# Reshaping a minibinder against a short chain dehydrogenase

A leucine on a β-strand sits at the heart of this site, surrounded by nonpolar side chains of a 66-residue minibinder. The target is a bacterial short chain dehydrogenase, possibly just one domain of it. Every structure and every verdict on binding here comes from computation, not from experiment.

Target sequence: MKLKDKVMFITGGSRGIGLAIGKRAAKDGAKVVLAAKTAEPHPKLPGTIYTAAKEIEEEGGVALPCVLDVRDEQNVKEVVNEAVSHFGGIDICVNNASAISLTSTVDTDMKRYDLMHQINGRGTYLVSKYCIPHLKNSDNAHILNLAPP

Starting binder: SEVESADMTPEEVKESEYSTATDDPENGVRWYVYLAADDDGIVLEAFALDADGNVVASAGATVIRL

That leucine is the target's Leu144. The binder's fourth strand runs alongside it, pairing through backbone hydrogen bonds with target Ile143, Asn145 and Ala147. Other binder residues cover the target helix bearing Ile17, Ala20, Ile21 and Arg24. Each mutant is made from the best design so far and compared with it, and all swaps are in the binder.

## E4S + E17A

Binder Glu4 lies against target Ala20 and Lys23 and forms a salt bridge with Lys27, while binder Glu17 touches target Ser98 and Ile100. Predicted affinity is about the same, so the starting design stays.

The pose shifts, leaving Ser4 without a steady partner and Ala17 grazing target Arg24. The salt bridge seems dispensable, perhaps because Glu4 also sits near the target's like-charged Glu59.

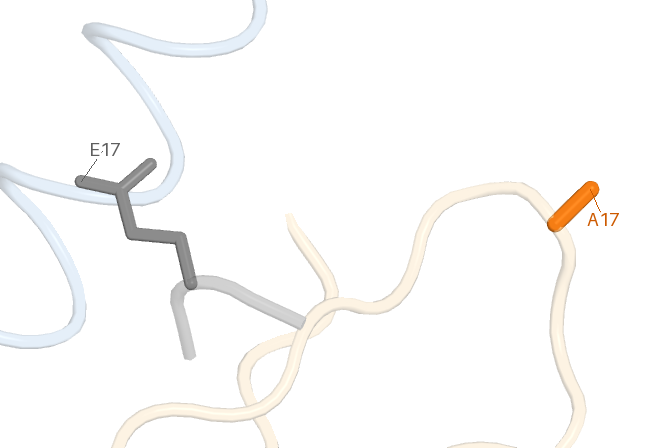
E17A, with the old binder laid onto the new pose and no target residue near enough to draw; close-ups show old side chains in gray, new ones in orange and target residues in blue. Each close-up shows one of several predicted models, with close polar atoms joined by dashes; only those that persist from model to model count as bonds in the text.

## A61N + T62S

On the pairing strand, binder Ala61 touches target Leu144, and binder Thr62 bonds backbone to backbone with target Asn145. The modelled interaction gets weaker.

Ser62 keeps that bond, but Asn61 only brushes target Asn145 and Leu146, and the shifted pose loses the binder's Glu4 contacts. A polar amide may suit this greasy spot poorly, though serine's lower strand propensity could also matter.

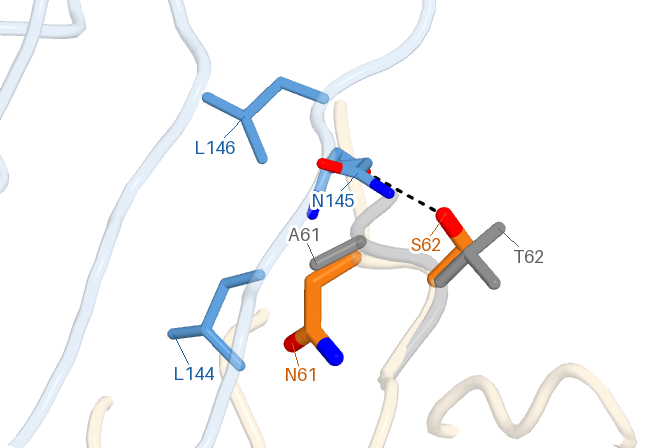
A61N and T62S beside target Leu144, Asn145 and Leu146.

## E12Q + L44K

Binder Glu12 meets target Arg15 and Pro46, and binder Leu44 nestles among target Ile21, Leu144 and Leu146. The result is a large predicted loss.

No reliable binding arrangement emerges. Burying lysine's charge among hydrophobic residues is the likelier cause, although the two swaps are not separated.

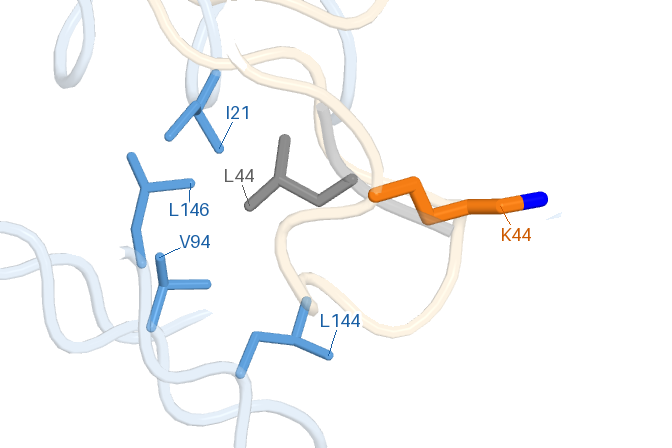
L44K laid onto the earlier design's pose, with target Ile21, Val94, Leu144 and Leu146.

## S1T + S16D

Binder Ser1 has a backbone hydrogen bond to target Arg24, whereas binder Ser16 has no lasting target contact. Predicted affinity is far lower.

The model cannot place this mutant with confidence, and the old contacts do not explain why.

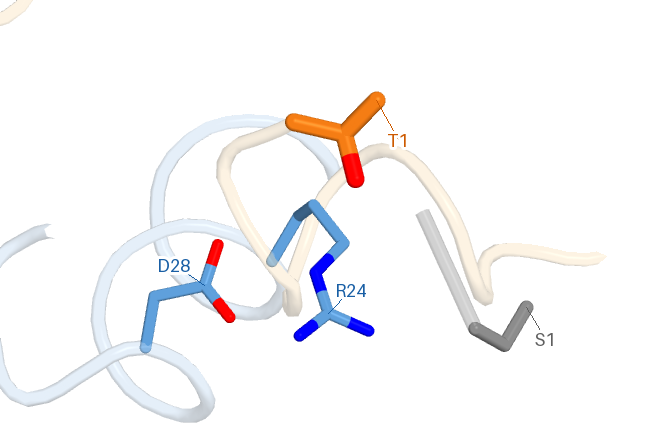
S1T laid onto the earlier design's pose, near target Arg24 and Asp28.

## A61N + I64S

Binder Ala61 rests on target Leu144, and binder Ile64 pairs its backbone with target Ile143. Together the swaps are predicted to diminish binding.

Ser64 preserves the pairing, while Asn61 hardly reaches target Asn145 and the pose moves. Both mutants containing Asn61 give up that position's contact with Leu144, which casts suspicion on the asparagine without isolating it.

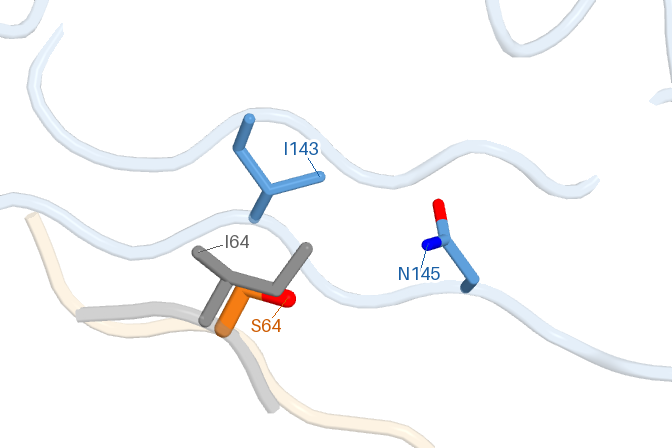
I64S beside target Ile143 and Asn145.

## G60W + T62H

Binder Gly60 and Thr62 make backbone hydrogen bonds with target Ala147 and Asn145, respectively. The modelled interface improves, and this mutant becomes the best design so far.

Both bonds survive, and Trp60 now lays its side chain against Ala147. As the pose shifts, binder Tyr18 gains a backbone hydrogen bond to target Arg24, binder Thr20 reaches target Arg24 and Lys27, and the binder's Glu4 contacts disappear. Tryptophan plausibly supplies nonpolar surface that glycine lacks, but the credit belongs to the pair.

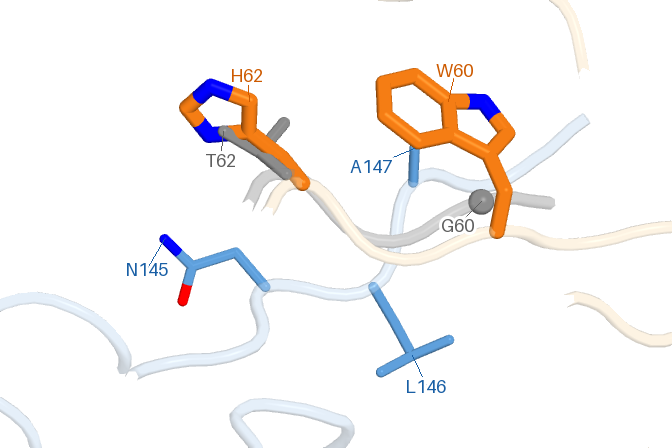
G60W and T62H along target Asn145, Leu146 and Ala147.

## A46M + R65L

Binder Ala46 touches target Ile17. Binder Arg65 hydrogen-bonds to target Asn140 and leans on His142. Predicted affinity is lower.

Met46 extends to target Leu146 as well, and Leu65 still meets His142, but the bond to Asn140 is gone, as are the binder's recent Tyr18 and Thr20 contacts with Arg24. The extra hydrophobic contact apparently cannot offset these losses.

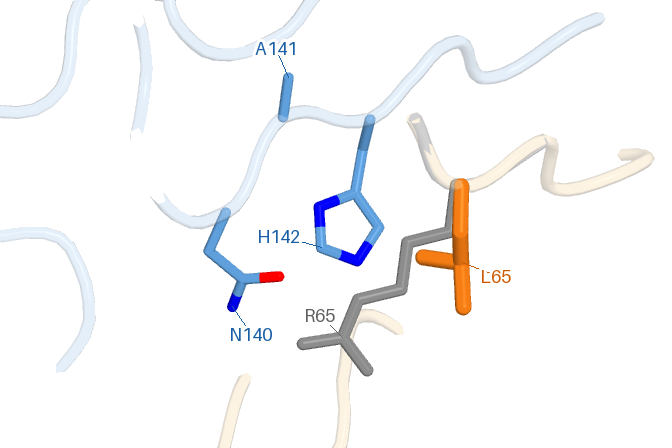
R65L near target Asn140, Ala141 and His142.

## V33F + S58K

Binder Val33 sits against Ala20, Ile21 and Arg24 of the target helix, while binder Ser58 skims target Pro148 and Pro149. The modelled interface deteriorates sharply.

The prediction yields no trustworthy complex. A phenyl ring may be too bulky for the space valine fills, though the new lysine could contribute.

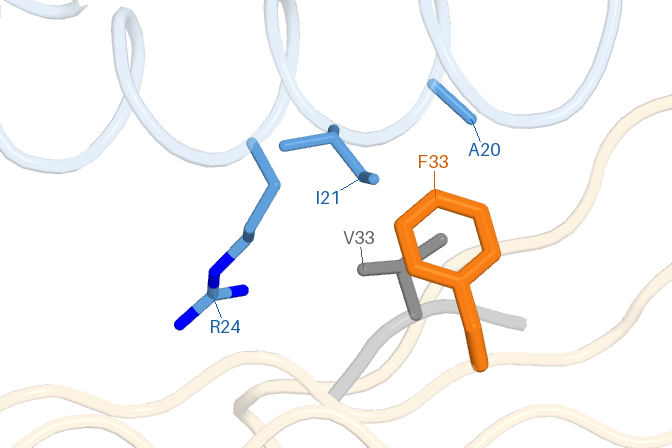
V33F with target Ala20, Ile21 and Arg24.

## L44I + A61L

Binder Leu44 contacts target Ile21 and Leu144, and binder Ala61 also touches Leu144. The modelled interaction gets much weaker.

Ile44 keeps the same partners, and Leu61 spreads across target Ile21, Leu144, Asn145 and Leu146. Yet binder Ile42 loses target Leu144, and binder Trp31 loses target Ala20. Extra bulk and altered branching may crowd the core, so touching more residues need not mean fitting better.

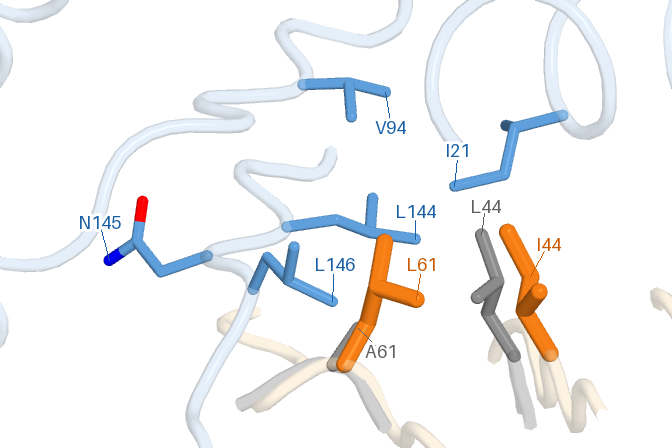
L44I and A61L among target Ile21, Val94, Leu144, Asn145 and Leu146.

## L35D + L66F

Binder Leu35 covers target Arg24 and Ala25, with a backbone hydrogen bond to Arg24. Binder Leu66 touches target Leu135 and Ala141 and pairs with the latter's backbone. Predicted affinity falls steeply.

The mutant finds no dependable placement. Aspartate might seem a natural partner for arginine, but it strips away nonpolar cover, and phenylalanine may overfill the other site.

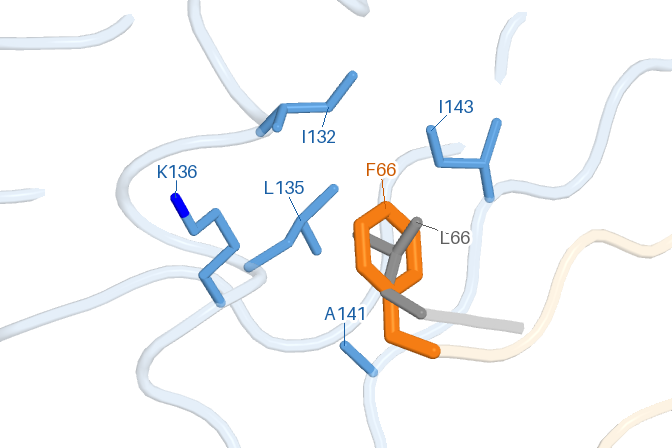
L66F among target Ile132, Leu135, Lys136, Ala141 and Ile143.

## I64V + R65L

Binder Ile64 pairs with target Ile143, and binder Arg65 engages target Asn140 and His142. This mutant brings a predicted loss.

Val64 holds its backbone bond, but Leu65 has no link to Asn140, and binder Leu66 loses its backbone bond with target Ala141. With both Leu65 mutants faring worse, arginine's polar tip likely helps secure this end of the strand.

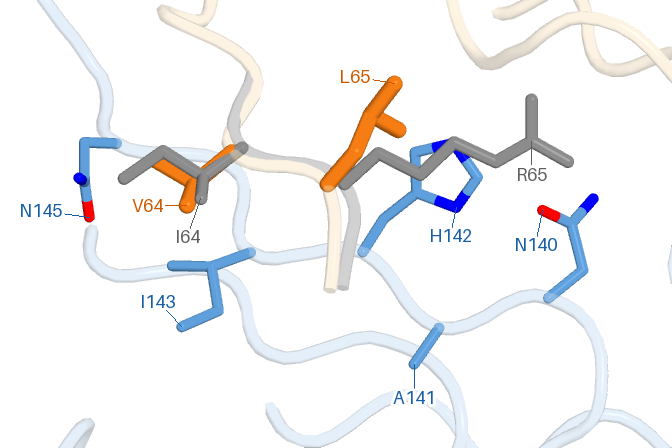
I64V and R65L along target Asn140, Ala141, His142, Ile143 and Asn145.

## T22R + R65P

Binder Thr22 lies against target Ala20 and Lys23, and binder Arg65 bonds to target Asn140 beside His142. These swaps are predicted to diminish binding greatly.

No convincing docked structure results. Proline lacks a backbone NH and tends to disrupt strands, while Arg22 would bring positive charge near target Lys23. Either could be responsible.

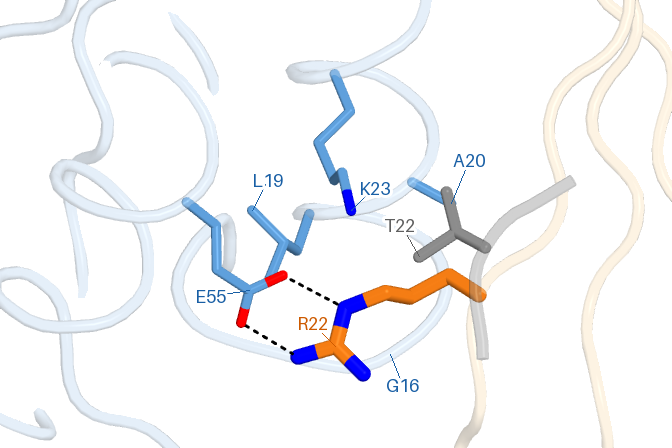
T22R with target Gly16, Leu19, Ala20, Lys23 and Glu55.

## A61V + I64Y

Binder Ala61 touches target Leu144, and binder Ile64 shares a backbone bond with target Ile143. Predicted affinity is essentially unchanged, and the mutant is not carried forward.

Val61 contacts target Leu146 instead, while Tyr64 keeps the pairing and adds contact with target Asn145. A few contacts elsewhere fade. Position 61 may tolerate a modest nonpolar enlargement, unless tyrosine is masking a cost.

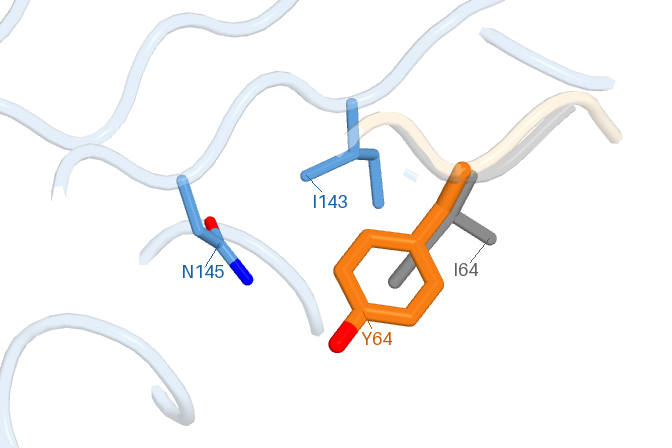
I64Y beside target Ile143 and Asn145.

## T20V + H62T

Binder Thr20 rests on target Arg24 and Lys27, and binder His62 pairs with the backbone of target Asn145. Predicted affinity is higher, making this the best design so far.

Val20 settles against target Ala20, Lys23 and Arg24. The restored Thr62 keeps the pairing and adds a hydrogen bond to Asn145's backbone, and binder Glu17 replaces Tyr18 in bonding to target Arg24. Valine probably suits the alanine and the hydrocarbon stems of lysine and arginine, though either swap could drive the gain. Trp60 evidently does not need histidine nearby.

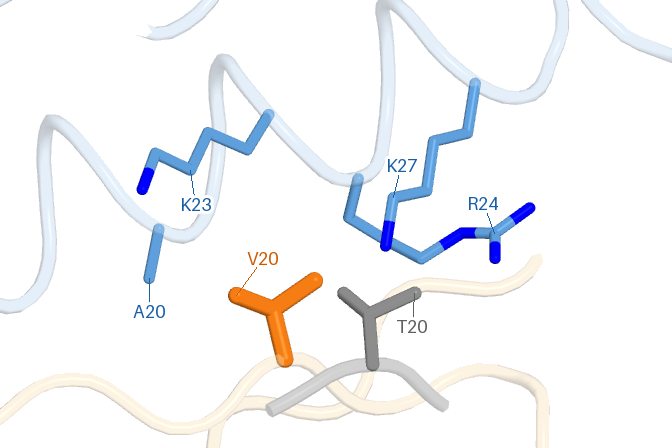
T20V against target Ala20, Lys23, Arg24 and Lys27.

## T22I + L49F

Binder Thr22 now touches target Gly16 and Ala20, while binder Leu49 makes no consistent target contact. The pair is predicted to boost binding, and both swaps are kept.

Ile22 retains those neighbours and reaches target Leu19, extending the nonpolar cover of the helix. That is the more visible explanation, although Phe49, still without a steady partner, might help through the binder's own fold.

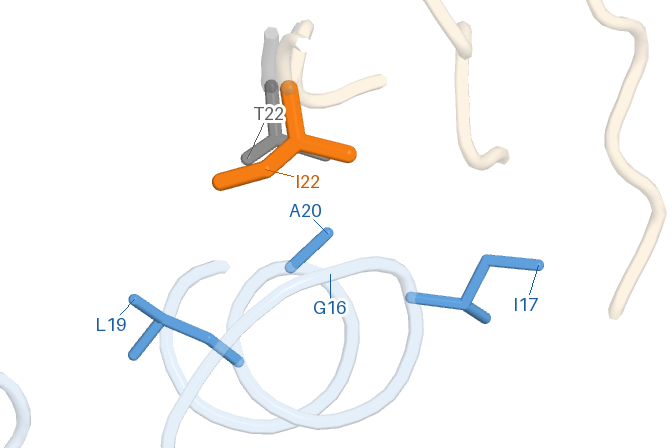
T22I against target Gly16, Ile17, Leu19 and Ala20.

## L35Y + L66F

Binder Leu35 lies on target Arg24 and Ala25, and binder Leu66 meets target Leu135 and Ala141. A large predicted loss follows.

The model settles on no credible arrangement. Aromatic rings may be too big here, but Phe66 only ever appears alongside a swap at position 35, so the blame cannot be divided.

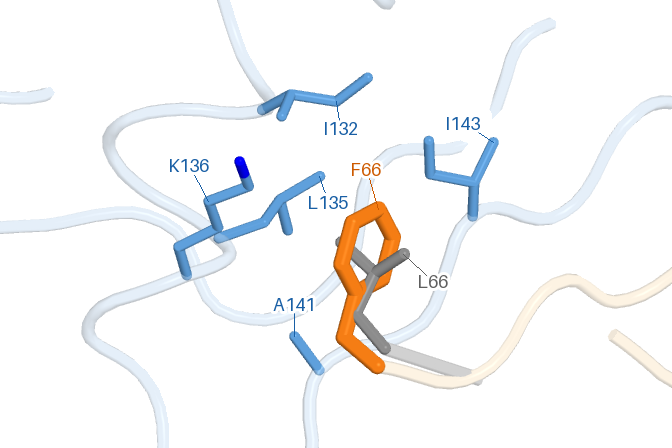
L66F near target Ile132, Leu135, Lys136, Ala141 and Ile143.

## What this target wants from a binder

The best design overall carries T20V + T22I + L49F + G60W. Its modelled interface is confident, and its predicted affinity is far higher than that of the start.

Final binder: SEVESADMTPEEVKESEYSVAIDDPENGVRWYVYLAADDDGIVLEAFAFDADGNVVASAWATVIRL

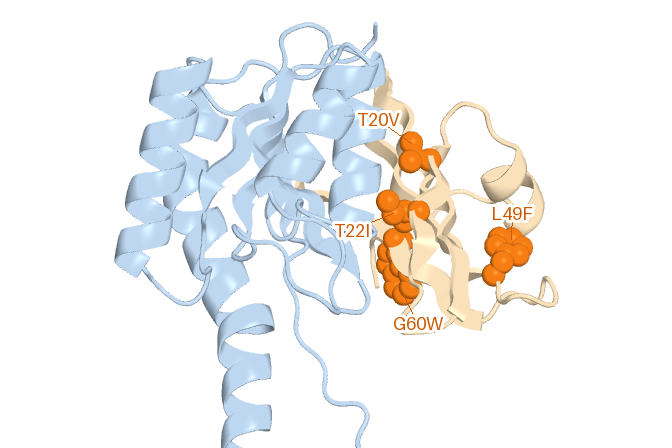
The final complex, with the target pale blue, the binder pale orange and side chains that differ from the start as orange spheres.

The predictions favor an unbroken binder strand whose residues 60, 62, 64 and 66 pair with target Ala147, Asn145, Ile143 and Ala141. Along it, they favor tryptophan at 60 to cover target Ala147 and Pro148, a small nonpolar residue at 61, threonine at 62, and arginine at 65 to reach target Asn140.

They also favor aliphatic side chains on the hydrophobic surfaces. Binder Ile42 and Val63 join Ala61 around target Leu144, binder Leu44 meets target Ile21, and binder Leu66 meets target Leu135. Binder Val20, Ile22, Val33 and Leu35 cover the target helix, with Trp31 against its Ile17.

Because the swaps come in pairs, the warnings are inferences. The predictions argue against charge at binder positions 35 and 44, aromatic bulk at 33, 35 and 66, asparagine or leucine at 61, and leucine or proline at 65.